# Nanobody variants against a Haemophilus prophage regulator

The target was the prophage CP4-57 regulatory protein from Haemophilus.

Target sequence: MPDKTTTPSNDTEQAPRFLRRKSTAERLGVSLTTLDDWRNPKAKRYRPDFPKAIKVANGATCFLESEINAYVLKLANECRVS

Starting nanobody, numbered sequentially along the chain: EVQLLESGGGEVQPGGSLRLSCAASGFISSDHLDHWYRQAPGKQREWVSTIYSGGTTRYASSVKGRFTISRDNAKNTLYLQMSSLRAEDTAVYYCAKLDDTPSGNERYLYWGQGTLVTVKP

Computed backbone of the complex, before any changes:
């Protein structure tokens, strides 16, 4: 497997950012219910390639922005004819 | 769970160098991201550098060219080589690791307790 660098665009070096569930769903263009189903192995809409969530100290669920942005591009490219 | 312990902080004169270390123990996956952050007195914690799982490095503009992040996976140790230190680099430096929880169902951003770097005027 070549890598999982998930490096964002290199125009400007930036801190890794974490997105909360709501911001993640908005970025992906889906509902919170769909986002939660994508993460749930028992859901029919489960996506095993979806980025793993990050649990922060106060119990909040977050996602790494670079991984979500890469996933958005993956979905867009799957719909395109190159 | 992952435990992180920083070391290598101390007092140094402007223009000097220090190497910070962060020893990791516990469950460590092969697919993790490692970071350095710092917090100056009275300021918010700020990002310094990240090394990604594939080895790519990124730096805040304030430290690029002066600091080098590196990692020794055999020793589970993260490093920050700091050179050309300036007064504004004075801060508590924290390592952080984004890695799997022991259950493997999700990840956690683990933090060390910090090591103080003081650049004396």
């Amino acid at each position: 497997m070549p890598d999982k660098t998930t490096t964002p665009s290199n125009d400007t070096e930036q801190a890794p950012r974490f997105l909360r569930r709501k911001s993640t769903a908005e970025r992906l263009g889906v509902s919170l219910t769909t986002l939660d189903d994508w993460r749930n192995p028992k859901a029919k809409r489960y996506r095993p390639d979806f980025p793993k969530a990050i649990k922060v100290a106060n119990g909040a669920t977050c996602f790494l922005e670079s991984e979500i942005n890469a996933y958005v591009l993956k979905l867009a490219n799957e719909c395109r004819v190159s | 769970e992952v435990q992180l312990l920083e070391s290598g902080g101390g007092e140094v004169q402007p223009g000097g160098s220090l190497r910070l270390s962060c020893a990791a123990s516990g469950f460590i996956s092969s697919d993790h991201l490692d970071h350095w952050y710092r917090q100056a007195p009275g300021k918010q914690r700020e990002w310094v550098s990240t090394i990604y799982s594939g080895g790519t490095t990124r730096y805040a503009s304030s430290v690029k060219g002066r600091f080098t992040i590196s990692r020794d996976n055999a020793k589970n140790t993260l490093y920050l080589q700091m050179s050309s230190l300036r007064a504004e680099d004075t801060a508590v430096y924290y390592c952080a690791k984004l890695d799997d929880t022991p259950s493997g169902n999700e990840r956690y951003l683990y933090w060390g307790q910090g090591t103080l770097v003081t650049v004396k005027p």

None of these binders was made or tested, and both the structures and the effects on binding are predictions.

1. The first variant carried N105Y, in the binder's CDR3 loop, where the asparagine had no lasting contact with the target. The prediction was that, were the binder to take on N105Y, binding would improve. The tyrosine only grazed target K52, but farther along the loop, binder L109 gained a backbone-to-backbone hydrogen bond with target K55. The benefit may therefore have come from how the loop settled against the target. This variant became the parent sequence, the base for further mutations.

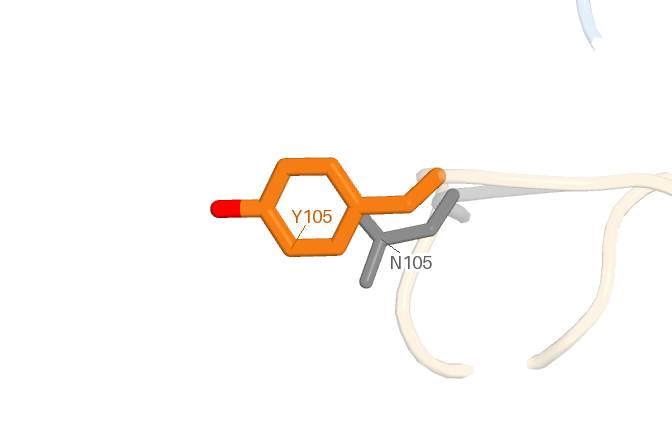
N105Y, with the old side chain in gray and the new one in orange; target residues, blue in close-ups, are too distant to appear here. Throughout, dashed lines are the polar contacts of just the one model drawn; the text goes by what most predictions agree on, which may be fewer bonds.

2. D100E, E106V and R107W changed CDR3 together. Binder D100 had formed a salt bridge with target K52, and E106 had rested against target K55. Binder R107 had lain against target K52 and I54, hydrogen-bonded to the K52 backbone, paired its own backbone with A53 and K55, and made a salt bridge to E67. Under these mutations, predicted affinity moved sharply downward. No reliable bound structure emerged. Losing the arginine's charge was a plausible cause, though this variant could not separate the three changes.

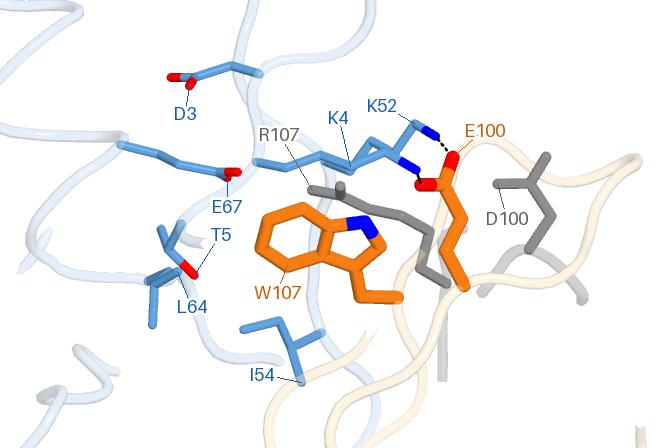
R107W and D100E, with target residues including K52, I54, L64 and E67.

3. G104L replaced a CDR3 glycine whose backbone had hydrogen-bonded to target K52. The computed verdict on G104L was a probable impairment of binding, and a large one. The binder could no longer be placed on the target with confidence. Glycine allows backbone shapes that are costly for other residues, and the loop may have relied on that freedom.

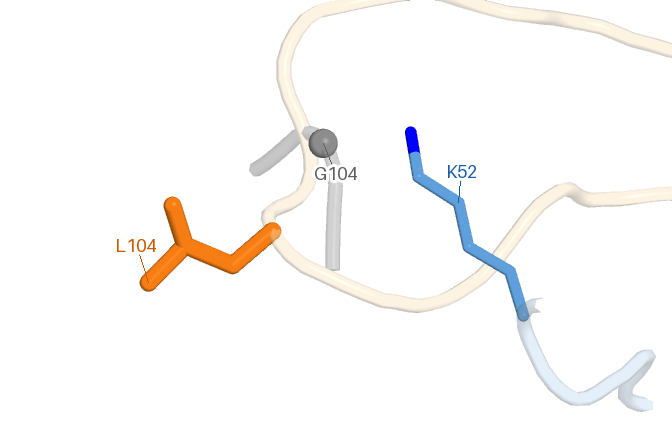
G104L laid onto the parent's pose, beside target K52.

4. L98I, D100L and R107Y came as a set. In the parent sequence, L98 had leaned on target I54, while D100 and R107 had made salt bridges to target K52 and E67, respectively. The expected effect on affinity was severely detrimental. There was no dependable complex to inspect, but neither leucine nor tyrosine could have replaced those charge pairs. That offered a likely explanation without fixing the blame on any one mutation.

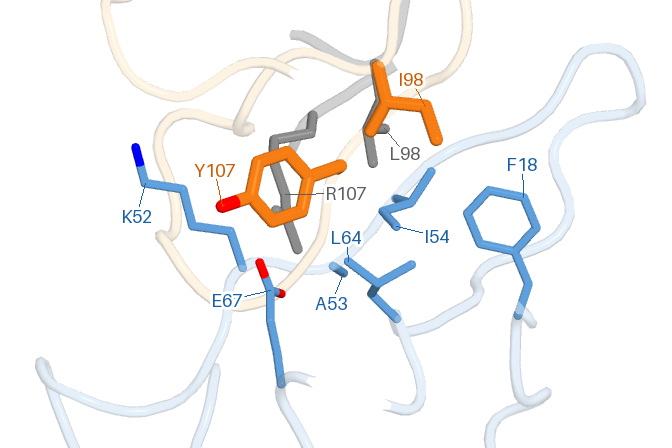
R107Y and L98I overlaid on the parent's pose, with target F18, K52, A53, I54, L64 and E67.

5. R58Y altered a CDR2 arginine that had sat against target E13. According to the structural model, R58Y decreased binding to the target. The bound arrangement became uncertain, leaving the tyrosine's contacts unknown. A positive side chain may have suited the acidic stretch around target E13 better than a neutral ring did.

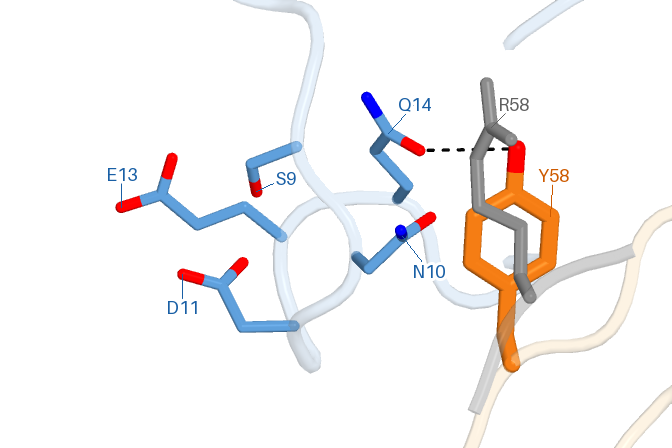
R58Y near target S9, N10, D11, E13 and Q14.

6. L98I was next made alone, at the CDR3 position that had rested on target I54. After L98I, the binder was predicted to hold the target more tightly than the parent sequence did. Isoleucine kept that contact and also reached target F18, while binder L109 picked up target V56. Branching closer to the backbone probably fitted this hydrophobic patch better. The gain came even though binder Y59 and K64 lost their contacts with target E13, and L98I was carried forward.

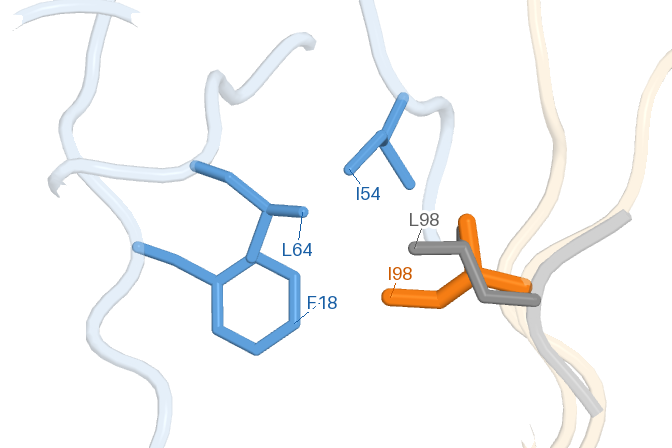
L98I with target F18, I54 and L64.

7. L33I made the same swap in CDR1, where the leucine had only brushed target L64. Were the binder to adopt L33I, the modelled result would be better binding. The isoleucine lightly touched both L64 and E67 of the target. It may have fitted the edge of the interface more comfortably, although such faint contacts explained little. L33I joined N105Y and L98I in the parent sequence.

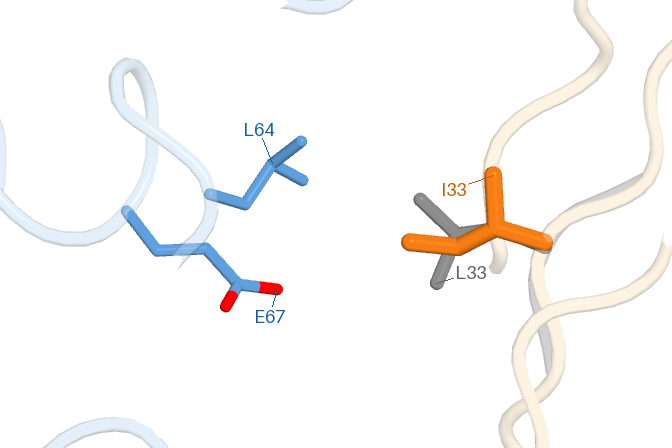
L33I with target L64 and E67.

8. I98Q put a polar amide in place of the binder isoleucine that had nestled against target F18 and I54. Under I98Q, computed affinity fell steeply, and no trustworthy binding mode was found. Glutamine gives up hydrogen bonds with water when it is buried, and those two hydrophobic side chains probably offered nothing in return.

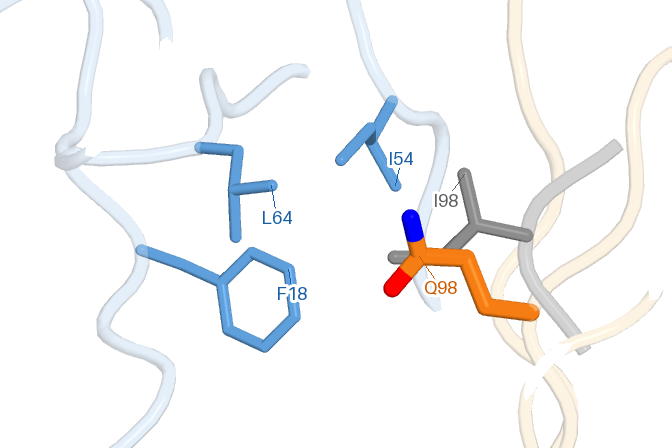
I98Q with target F18, I54 and L64.

9. R58L, D100P and L109P spanned CDR2 and CDR3. Binder R58 had contacted target E13, D100 had paired with target K52, and L109 had touched target V56 while bonding to the backbone of K55. The prediction for this trio was a probable, and major, impairment of binding. The binder's position was left unresolved. Proline restricts the backbone and lacks an amide hydrogen, so it may have disrupted the pairing with the target strand, but the two lost charges could also have mattered.

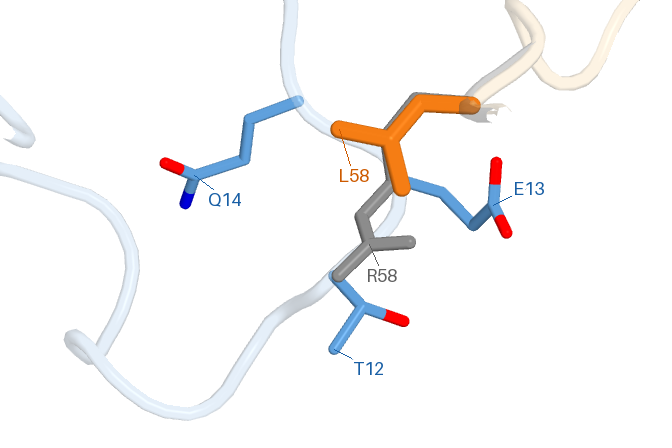
R58L laid onto the parent's pose, near target T12, E13 and Q14.

10. R107Y, on its own this time, replaced the binder arginine that had stretched across target K52 and I54 to pair with E67. The predicted effect on affinity was strongly detrimental, with no convincing bound structure. Tyrosine offers a surface for packing but no positive charge, so the missing salt bridge was a likely cause. This mutation might have been enough to account for the loss in variant 4.

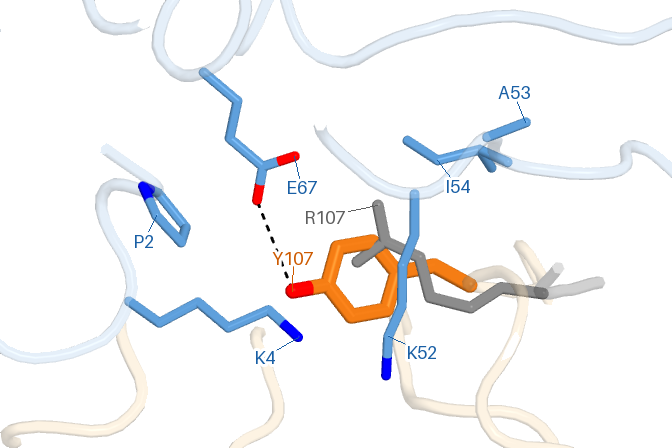
R107Y with target residues including K52, A53, I54 and E67.

11. R107D reversed the charge of the same binder residue, the partner of target E67, and shortened its side chain. According to the structural model, R107D greatly decreased binding. Again the complex could not be modelled with any assurance. Aspartate was probably too short to cover target K52 and I54, and its negative charge may have been repelled by E67.

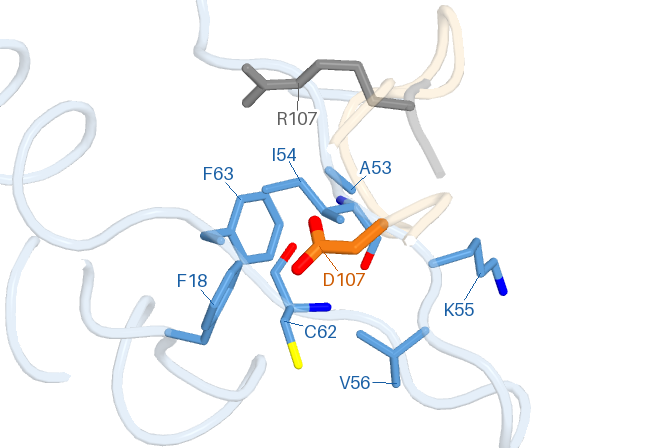
R107D overlaid on the parent's pose, with target residues including F18, A53, I54, K55 and V56.

12. H35N, R58L and G104W put one mutation in each CDR. Binder H35 had rested on target P16, R58 had lain against target E13, and the G104 backbone had bonded to target K52. After these mutations, the binder was expected to hold on far more loosely than the parent sequence did. It shifted on the target, with N35 only skimming target P16 and L58 skimming target Q14. Binder W104 kept the backbone bond, and L109 gained target F18. A bulky residue at 104 could thus still make that bond, and the loss may have reflected loop strain, thinner contact around target E13 and P16, or both.

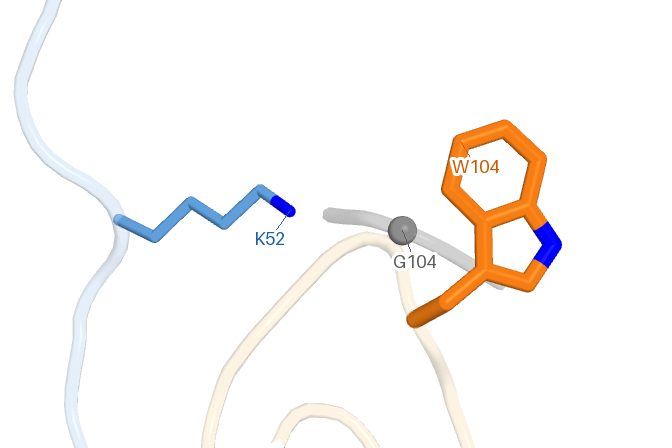
G104W beside target K52.

13. I98L restored the starting residue where the binder's isoleucine had touched target F18 and I54. Were the binder to take the leucine back, the predicted result would be a loss of binding. Leucine retained target I54 but lost its contact with F18. This mirrored variant 6 and supported the idea that reaching the phenylalanine gave isoleucine its advantage. The parent sequence kept I98.

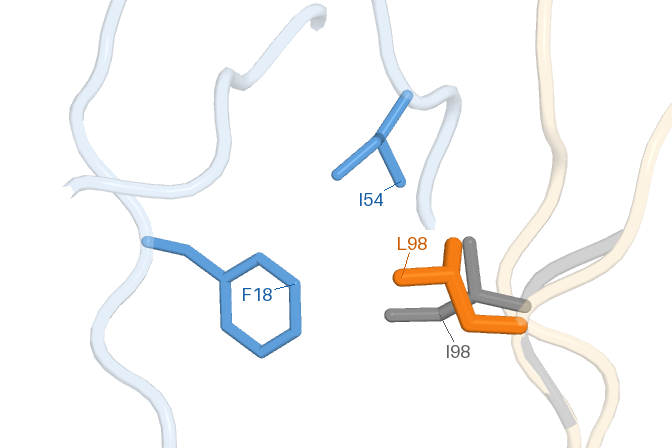
I98L with target F18 and I54.

14. Y52F removed the hydroxyl from a binder CDR2 tyrosine that had made glancing contact with target P16 and L64. Under Y52F, modelled affinity moved downward. The phenylalanine had no consistent contact with the target. The hydroxyl may have supplied reach or helped position the ring, though the original contacts were too light to establish a reason.

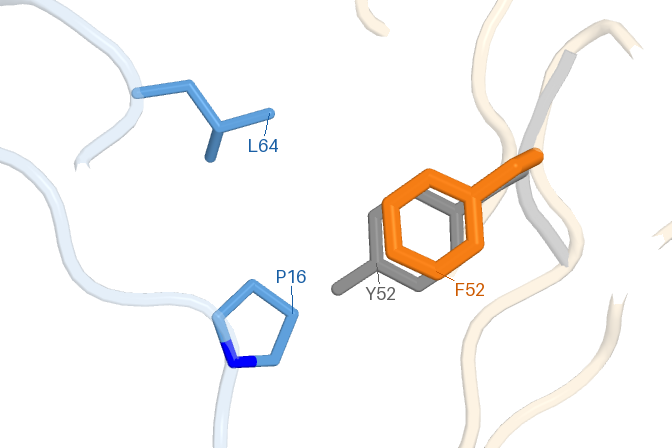
Y52F with target P16 and L64.

15. L109Y enlarged the CDR3 residue that had sat against target V56 and shared a backbone hydrogen bond with target K55. The computed verdict on L109Y was a probable impairment of binding. Yet the tyrosine preserved both interactions and added packing against target F18. The contacts did not explain the loss, and touching F18 was evidently no guarantee of a better prediction.

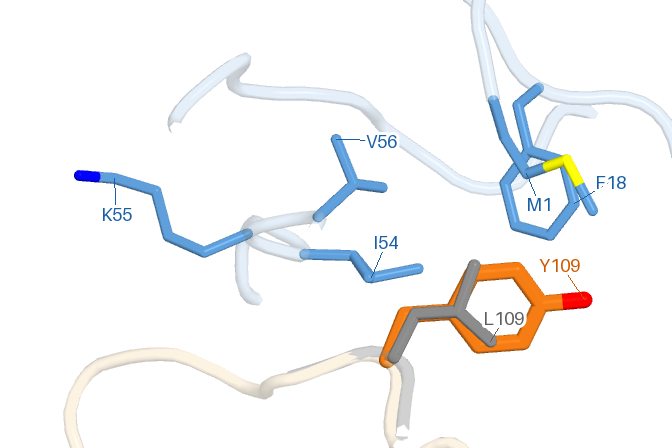
L109Y with target residues including F18, I54, K55 and V56.

16. R107W was tried alone, replacing the binder arginine that had run along target residues K52 to K55 and made the salt bridge to E67. The expected effect on affinity was heavily detrimental, and no credible placement of the binder emerged. Tryptophan, like tyrosine and aspartate, lacks a flexible chain with a positive tip, which was probably what this site favored. This mutation could have sufficed for the loss in variant 2.

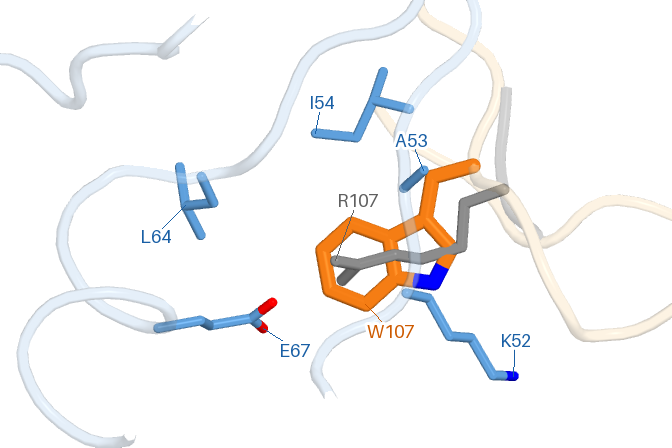
R107W with target K52, A53, I54, L64 and E67.

17. H35V, S53N and Y108E changed CDR1, CDR2 and CDR3, respectively. Binder H35 had lain against target P16, S53 had had no regular partner, and Y108 had rested on target K55. After these mutations, the binder was predicted to hold on more tightly than the parent sequence did. The new contacts were all faint: V35 with target P16, N53 with target E67, and E108 with target I54 and K55. A glutamate near that lysine might have helped electrostatically, but no salt bridge appeared, and the contacts gave no clear explanation. All three mutations were kept, with none individually credited.

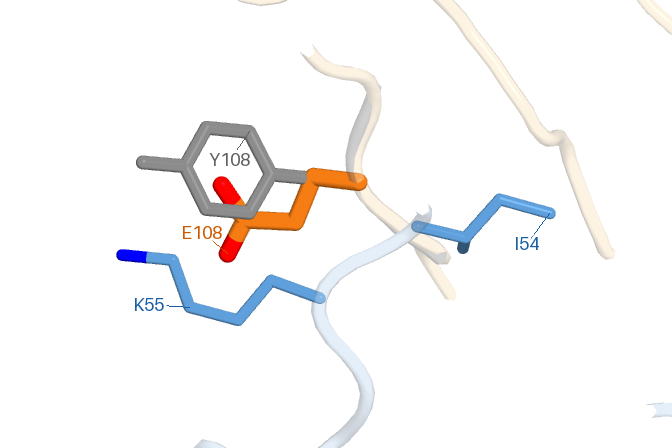
Y108E with target I54 and K55.

The best design overall was variant 17, which carried L33I, H35V, S53N, L98I, N105Y and Y108E. Its predicted binding was far better than that of the starting nanobody, and its interface was modelled with confidence.

Final sequence: EVQLLESGGGEVQPGGSLRLSCAASGFISSDHIDVWYRQAPGKQREWVSTIYNGGTTRYASSVKGRFTISRDNAKNTLYLQMSSLRAEDTAVYYCAKIDDTPSGYERELYWGQGTLVTVKP

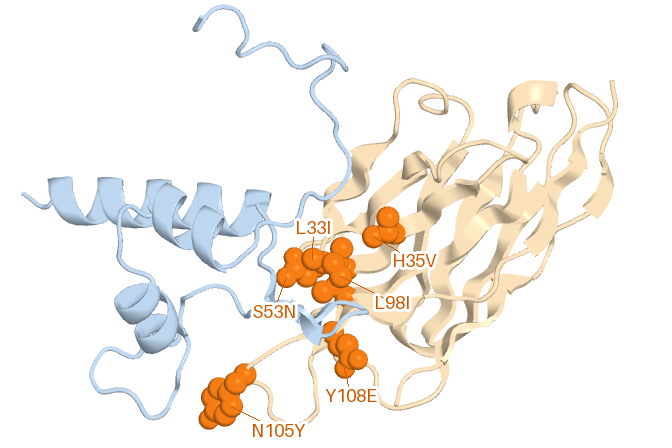
The whole final complex, with the target in pale blue, the binder in pale orange and the side chains that differ from the start as orange spheres.

The predictions favored a binder whose CDR3 ran alongside target residues K52 to V56, with binder R107 and L109 pairing backbone to backbone. Arginine at 107 was the clearest preference, combining that pairing with side-chain packing and a salt bridge to target E67. At binder position 98, isoleucine against target F18 and I54 did better than leucine and far better than glutamine. Glycine was favored at 104, leucine at 109, and tyrosine at 105, where it lay against target P41 in the final model. Binder D100 kept its salt bridge to target K52, which argued for an acidic residue there, although it was never mutated alone.

A second patch held the target loop from E13 to P16. In the final model, binder W47 spanned that stretch, T50 met target P16, and R58, Y59 and K64 gathered around target E13. Of these binder residues only R58 was varied, and arginine was preferred to tyrosine. At the margins, the predictions favored isoleucine at binder position 33, tyrosine at 52, and V35, N53 and E108 as a group.

The changes to avoid, by these predictions, were aromatic or acidic residues at binder position 107, a polar residue at 98, bulk at 104 and tyrosine at 109. Prolines in CDR3 were also suspect, though they were tried only in combination.